Interviewer: The target is DNA-formamidopyrimidine glycosylase from Lactobacillales.

Target sequence: DGSKLVYQDVRKFGTMELLGKADVEAYFLNRNLGPEPTEEDFDLEVFKTKLARSKKPIKAHLLDQSLVAGLGNIYVDEVLFKAKIHPAQASCRLTERQAEDLRKAVIAVLQLGIEKGGSTIRTYKNALGMDGTMQEYLQVYGKTGQACPRCQTEIVKIQLGGRGTHFCPTCQVNND

Starting minibinder: MTKKELIKKYVEEGIYKRFGMTEEEFREFLKEALEVLENSKDPDDIEFVEDLLDDLLGEPSQGMTKEEKIEIIKELLQ

Modelled complex:
Amino acid sequence: DGSKLVYQDVRKFGTMELLGKADVEAYFLNRNLGPEPTEEDFDLEVFKTKLARSKKPIKAHLLDQSLVAGLGNIYVDEVLFKAKIHPAQASCRLTERQAEDLRKAVIAVLQLGIEKGGSTIRTYKNALGMDGTMQEYLQVYGKTGQACPRCQTEIVKIQLGGRGTHFCPTCQVNND
Amino acid sequence: MTKKELIKKYVEEGIYKRFGMTEEEFREFLKEALEVLENSKDPDDIEFVEDLLDDLLGEPSQGMTKEEKIEIIKELLQ
């Protein structure tokens, strides 16, 4: 069942109604979506090649879904913190080691979210609860003014591409 | 296809299951998100909820204004 298998491989999470193979392919082609964030689908050499060809700041590039599918504004900040990459660093200026670390970080952050689905839901619900507090499980997002968990430097928030962007300026240095 | 139509299609196909949610849990989340978007006076709370929605609903949500997100949530909850 190639159409069903391809659909499940692309999305990987939960049960969804089957789409026709042509509809799935047209949807992804029209949106220029990158691969699912798994060890088997998120090829490092393809990733490196796409990065090397773009002057886009890495955060904006990750958010446009063309490098890898699945990152929104919360997890992209967490991924870049984990990889120690400045969100404004040009994609083509990432070193090979940074590209490798970034790929690993994307997979780790997004796959952990899948594995802890119930915990992730409770985190989202607690964040929306009566107190409206910052997420206890996030390391930089929403932590402006708090100490970096690695080095104690104050986490900063800037606007990048119209999106609030949280990072540690000591851990995540822009070497452009 | 419009961003609202894409979101409705994704929800009908169970996008929330990607995060381990049941439909009931997803609807509960949407109600809480709507409360914050409509009533919070803290712009950081509003930004956080918009970012949660973007993570949950994917790329079509990322281009929507707060007002557009309110509209689609209300439609999904009806």

Designer: Every structure and binding outcome here comes from a model, and none is measured.

Interviewer: The first step is F19L. The binder's Phe19, in helix 2, only grazes the target's Gly117 and Ile121. What happens?

Designer: Predicted affinity is essentially unchanged, so the starting design stays. The binder repositions and leucine brushes the target's Gly118, apparently trading one marginal contact for another.

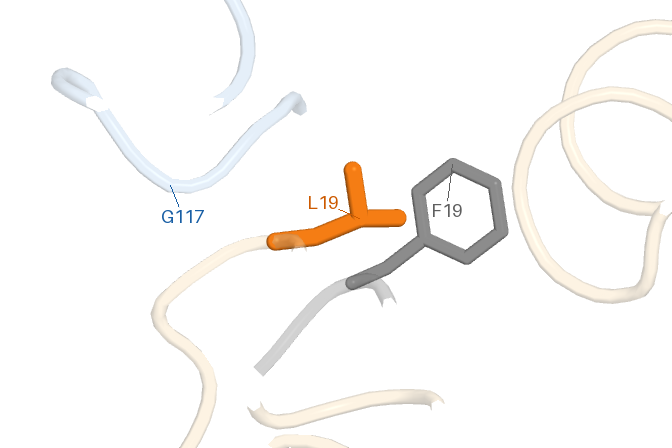
F19L beside the target's Gly117, with the old side chain gray, the new one orange and target residues blue. In every panel, a dashed line is a polar contact in that particular model; the text counts only contacts that most of the models share.

Interviewer: What about I73V, in helix 5, where isoleucine has no lasting contact with the target?

Designer: It ranks level. Valine makes no lasting contact either, though the binder settles differently.

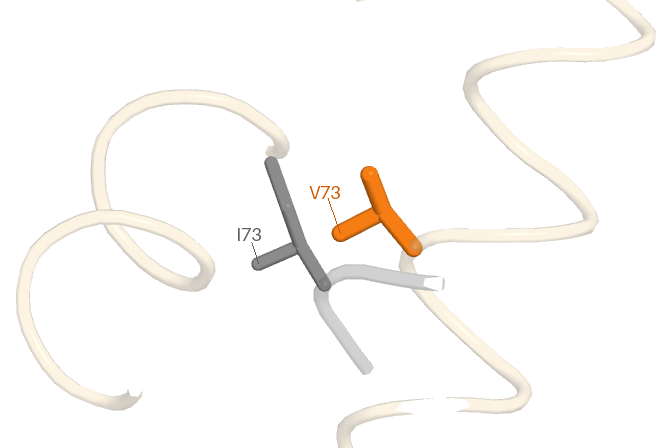
I73V, with no target residue near enough to draw.

Interviewer: Next come L6K, R18F and Q62S together. The binder's Leu6 is off the interface, Arg18 rests against the target's Phe13, and Gln62 skims its Leu63, Gln65 and Arg163.

Designer: The calculation has no real preference. In an altered pose, Phe18 meets the target's Leu18, while Lys6 and Ser62 hold no contact. The binder's Phe29 leaves the target's Tyr124, so gains and losses may cancel.

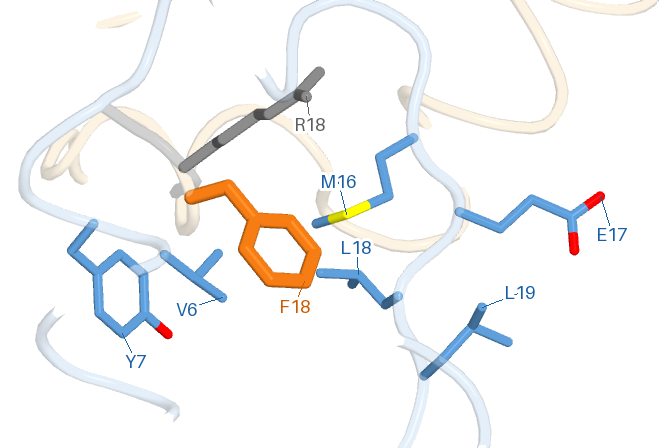
R18F near the target's Met16, Leu18 and Leu19, with the old binder overlaid on the new pose.

Interviewer: And E32Y, D51W and D54R? Glu32 lies against the target's Leu128. In helix 4, Asp51 hydrogen-bonds to the target's Asn73 and Tyr141, and both aspartates form salt bridges with its Arg163.

Designer: That is a large predicted loss, and the model cannot place the binder reliably. Removing two acids and bringing a positive charge toward Arg163 is a plausible cause, but this step cannot separate the edits.

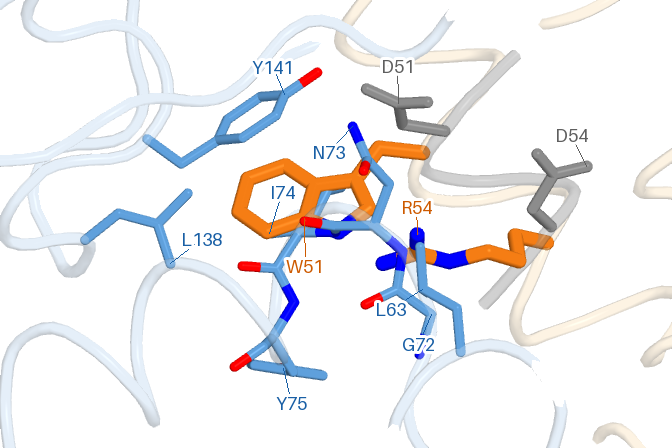
D51W and D54R near the target's Asn73, Ile74 and Tyr141.

Interviewer: E59Q neutralizes a loop glutamate that forms a salt bridge with the target's Arg31. Does that matter?

Designer: The ranking hardly moves. Gln59 lightly touches the target's Leu29, Asp64 and Gln65, and the binder shifts, taking its Glu32 from the target's Leu128 to Met130. The bridge seems dispensable.

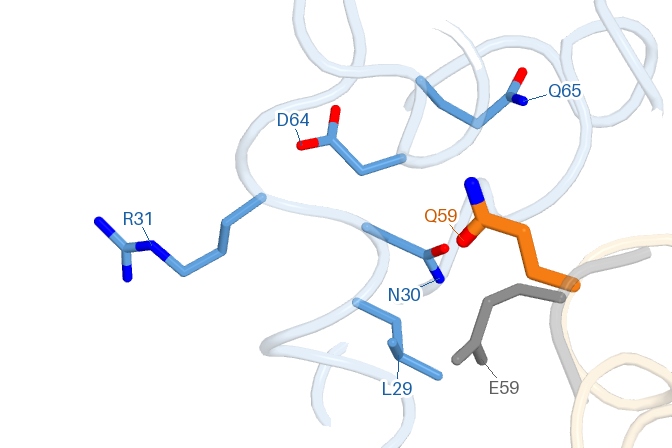
E59Q near the target's Arg31, Asp64 and Gln65.

Interviewer: Now V36T, V49A and D54V. Val36 grazes the target's Leu128, Val49 presses against it, and Asp54 pairs with the target's Arg163.

Designer: The modelled interaction gets much stronger, and this becomes the best design so far. Thr36 has no stable contact, Ala49 just reaches Leu128, and Val54 lies against Arg163. The binder reseats, bringing its Arg18 onto the target's Leu29 and Leu33 and its Phe19 onto Gly70, while its Asp51 leaves the target's Ile74. The new seating may explain the gain, though no single edit can take credit.

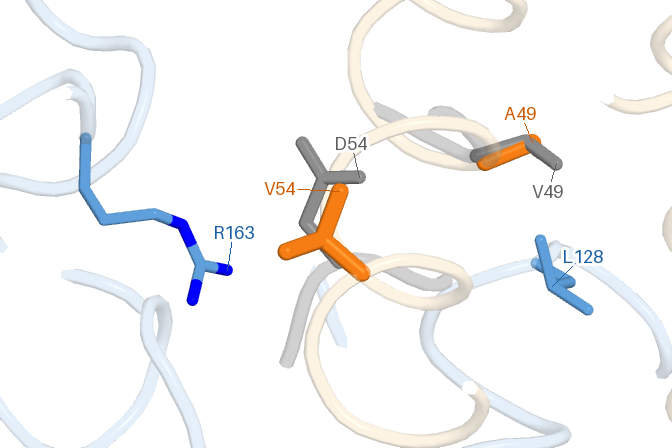
D54V and V49A with the target's Arg163 and Leu128, the old binder overlaid on the new pose.

Interviewer: With those three carried forward, what does E13R do? Glu13, in helix 1, now sits against the target's Ala26.

Designer: Predicted affinity holds steady, so it is not kept. Arginine retains that contact, which suggests charge matters little here. The binder's Ile15 also reaches the target's Leu29, and its Arg18 hydrogen-bonds to the target's Asp64 backbone, without evident benefit.

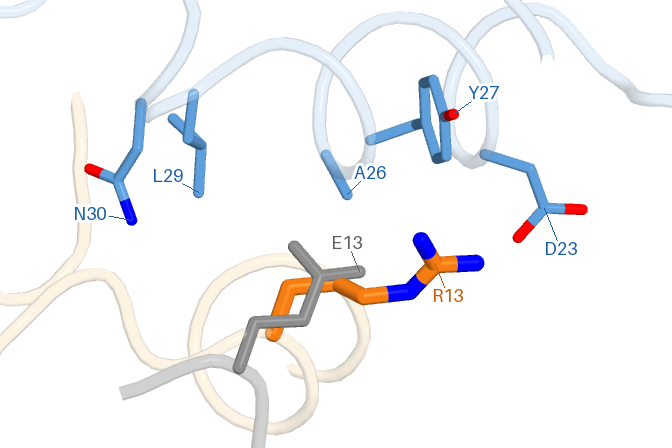
E13R near the target's Asp23, Ala26 and Asn30.

Interviewer: Y10F removes a hydroxyl in the same helix, where tyrosine only brushes the target's Leu29.

Designer: It is strongly disfavored by the calculation. Phe10 lands on the target's Leu18 and Leu19 as the binder moves. Despite some new contacts elsewhere, the binder's Arg18 loses the target's Leu29 and Leu33, and its Phe19 loses Gly70. The greasier ring may encourage a poorer seating, but the contacts do not reveal the hydroxyl's role.

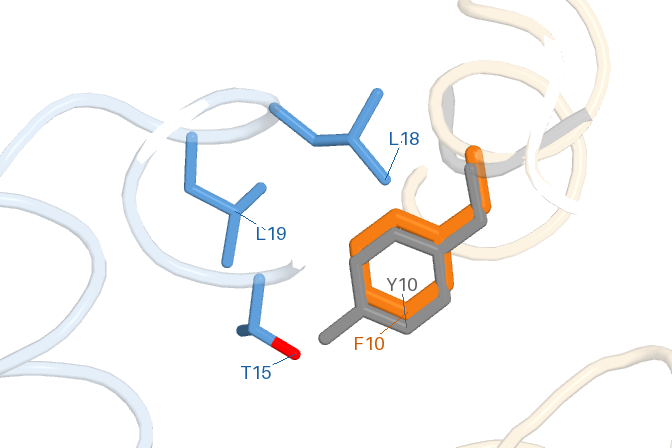
Y10F near the target's Thr15, Leu18 and Leu19, with the old binder overlaid on the new pose.

Interviewer: How about E32D, shortening a helix 3 acid that rests on the target's Met130?

Designer: It ranks about the same. Aspartate touches the target's Lys125 instead, apparently an even exchange.

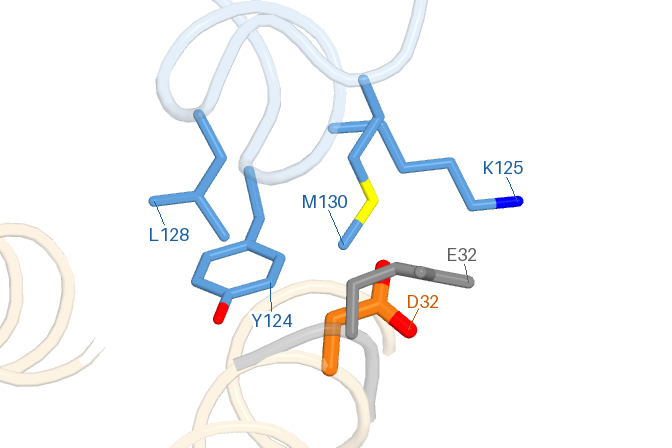
E32D near the target's Lys125, Leu128 and Met130.

Interviewer: Take D45S, L52P and D55Q. Asp45 has no regular contact, and Leu52 nestles against the target's Ile74, Tyr124 and Leu128. Asp55 touches the target's Gly72, hydrogen-bonds to its Asn73 backbone and pairs with its Arg163.

Designer: Predicted affinity is far lower, with no dependable placement. Proline probably disrupts helix 4 while removing a hydrophobic anchor, and glutamine cannot form the salt bridge. Their shares are unresolved.

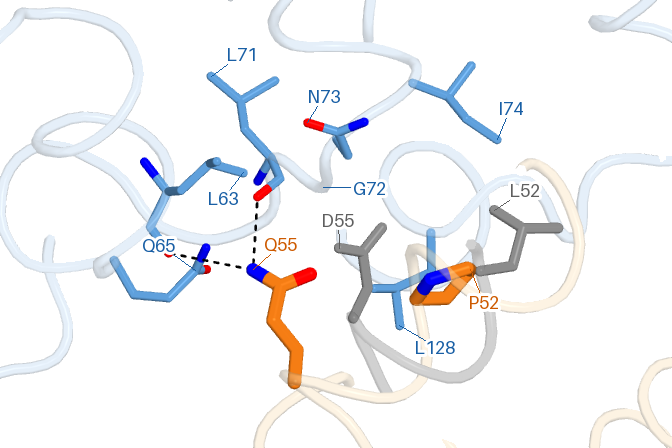
D55Q and L52P near the target's Gly72, Asn73, Ile74 and Leu128.

Interviewer: What of R18L, F19Y and M21A? Arg18 touches the target's Leu29, Leu33 and Gln65, with hydrogen bonds to its Leu29 and Gly70 backbones. Phe19 contacts the target's Gly70 and Tyr124, and Met21 its Ile121.

Designer: There is no clear predicted gain or loss. Leu18 keeps the target's Leu33 and Gln65, Tyr19 keeps Gly70 and adds a backbone hydrogen bond with Thr120, and Ala21 still reaches Ile121. The binder shifts, gaining a salt bridge from its Glu32 to the target's Lys125 and a hydrogen bond from its Asp55 to Tyr124. These may offset the lost arginine bonds.

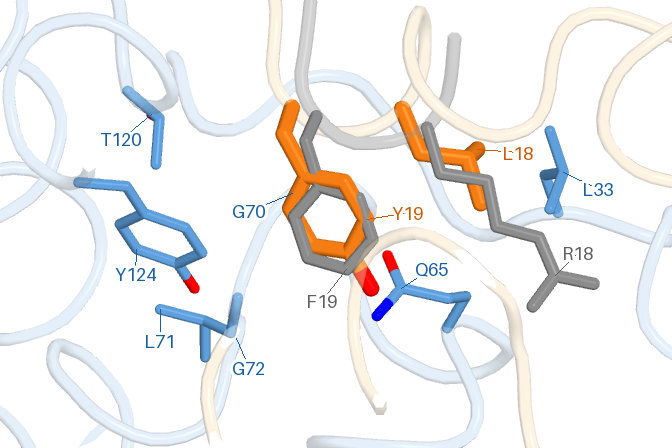
F19Y and R18L near the target's Leu33, Gln65, Gly70 and Thr120.

Interviewer: And F19Y alone, at that contact with the target's Gly70 and Tyr124?

Designer: It ties with the best design so far. Tyrosine keeps both contacts, so the ring probably does the work.

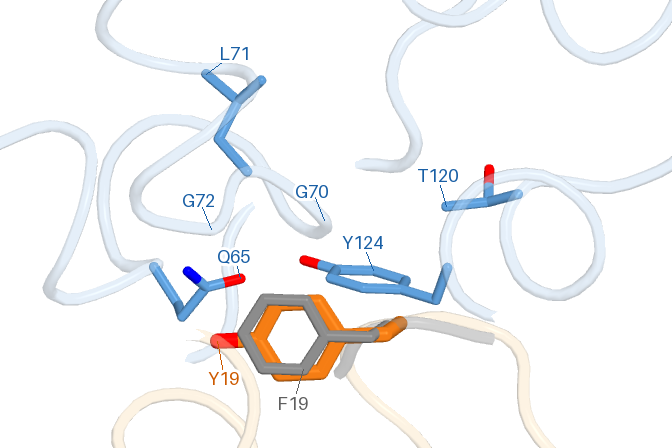
F19Y near the target's Gly70 and Tyr124.

Interviewer: Consider A33G, F48L and D55S. Ala33 skims the target's Leu128, Phe48 lies against its Ile74, Ala127 and Tyr141, and Asp55 engages its Gly72, Asn73 and Arg163.

Designer: The variant ranks far lower, and its position on the target is uncertain. Serine lacks the charge and reach to pair with Arg163, glycine may loosen helix 3, and leucine changes the fit. Any could contribute, though both variants replacing Asp55 fare badly.

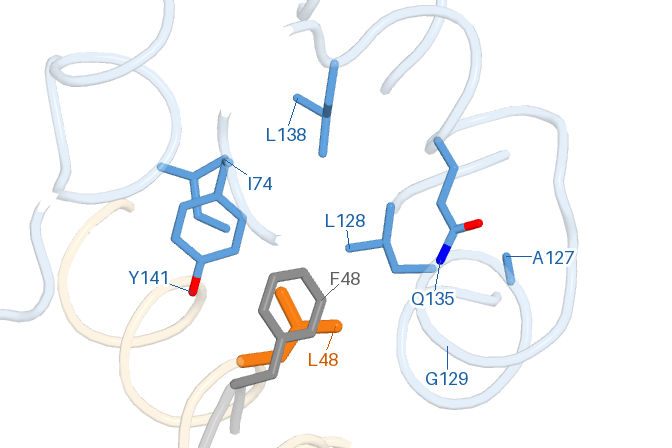
F48L near the target's Ile74, Ala127 and Tyr141.

Interviewer: Q62M changes a loop glutamine that now hydrogen-bonds to the target's Gly161 backbone and leans on its Arg163.

Designer: The modelled interaction gets weaker. Methionine touches the target's Gly162 and Arg163, but the hydrogen bond is gone, and the shifted binder's Arg18 leaves the target's Leu33. That bond probably helps this seating. Serine was tolerated earlier, but with other edits and before the bond existed.

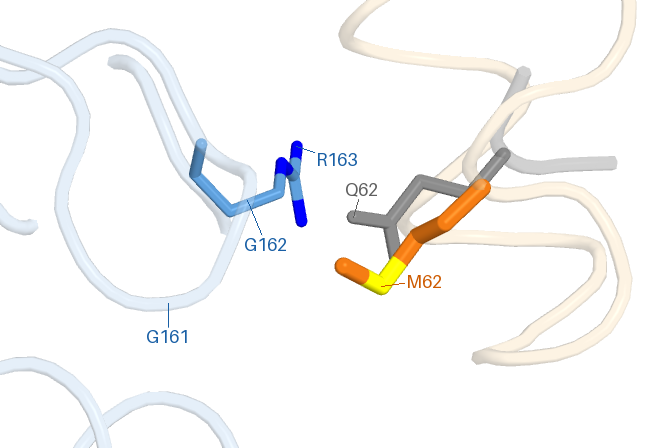
Q62M near the target's Gly161, Gly162 and Arg163.

Interviewer: What does F48I do, replacing the helix 4 ring against the target's Ile74, Ala127 and Tyr141?

Designer: It is a predicted gain and becomes the best design so far. Isoleucine touches those three and the target's Gln135 only lightly, while the binder's Phe19 gains the target's Gln65. Less bulk may let the binder settle better, though the contacts do not fully explain it. Leucine appeared here only alongside other edits, so it offers no fair comparison.

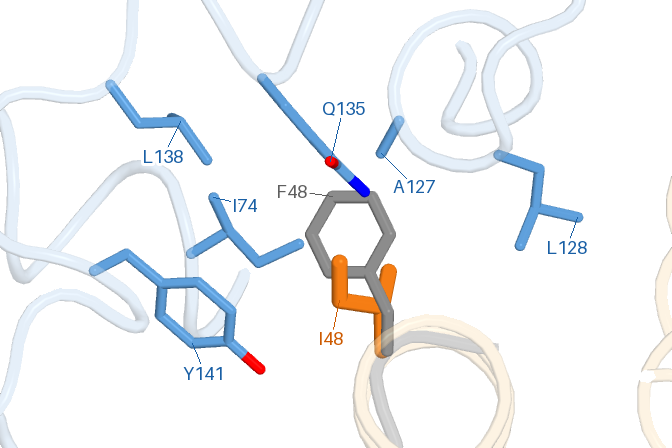
F48I near the target's Ile74, Ala127, Gln135 and Tyr141.

Interviewer: Keeping Ile48, what about D51Y? Asp51 hydrogen-bonds to the target's Asn73 and Tyr141, and holds its Arg163 by a salt bridge and a backbone hydrogen bond.

Designer: Predicted affinity is much lower, and no trustworthy pose emerges. A bulky, neutral ring probably cannot replace a compact acid in that polar network. This fits the earlier loss involving tryptophan here.

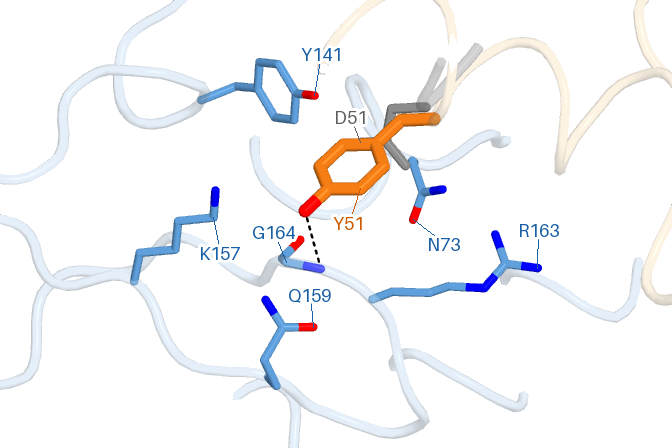
D51Y near the target's Asn73, Tyr141 and Arg163.

Interviewer: Which design is best overall?

Designer: The one carrying V36T, F48I, V49A and D54V, which ranks far higher than the start and has a confidently predicted interface.

Final sequence: MTKKELIKKYVEEGIYKRFGMTEEEFREFLKEALETLENSKDPDDIEIAEDLLVDLLGEPSQGMTKEEKIEIIKELLQ

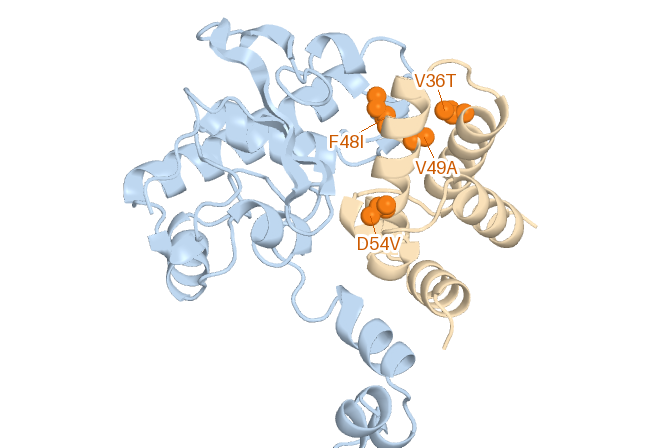
The final complex, with the target pale blue, the binder pale orange and side chains that differ from the start as orange spheres.

Interviewer: What does this target want from a binder?

Designer: The predictions favor an intact helix 4 with acids at binder positions 51 and 55, facing the target's Asn73 and Arg163, with Asp51 also bonding to Tyr141. Between them, Leu52 supplies a hydrophobic side chain for the target's Ile74, Tyr124, Ala127 and Leu128. The evidence is direct for position 51, while that for 52 and 55 comes from combined edits. Isoleucine is favored over phenylalanine at 48, and Thr36, Ala49 and Val54 are favored as a set.

Around that core, the calculation prefers tyrosine at binder position 10 and, at 62, a glutamine that can hydrogen-bond to the target's Gly161 backbone. Either phenylalanine or tyrosine at 19 suits the target's Gly70 and Tyr124, and positions 13 and 32 tolerate some change. The predictions argue against large aromatics at 51, phenylalanine at 10, methionine at 62, and combinations that remove Asp55 or put proline in helix 4.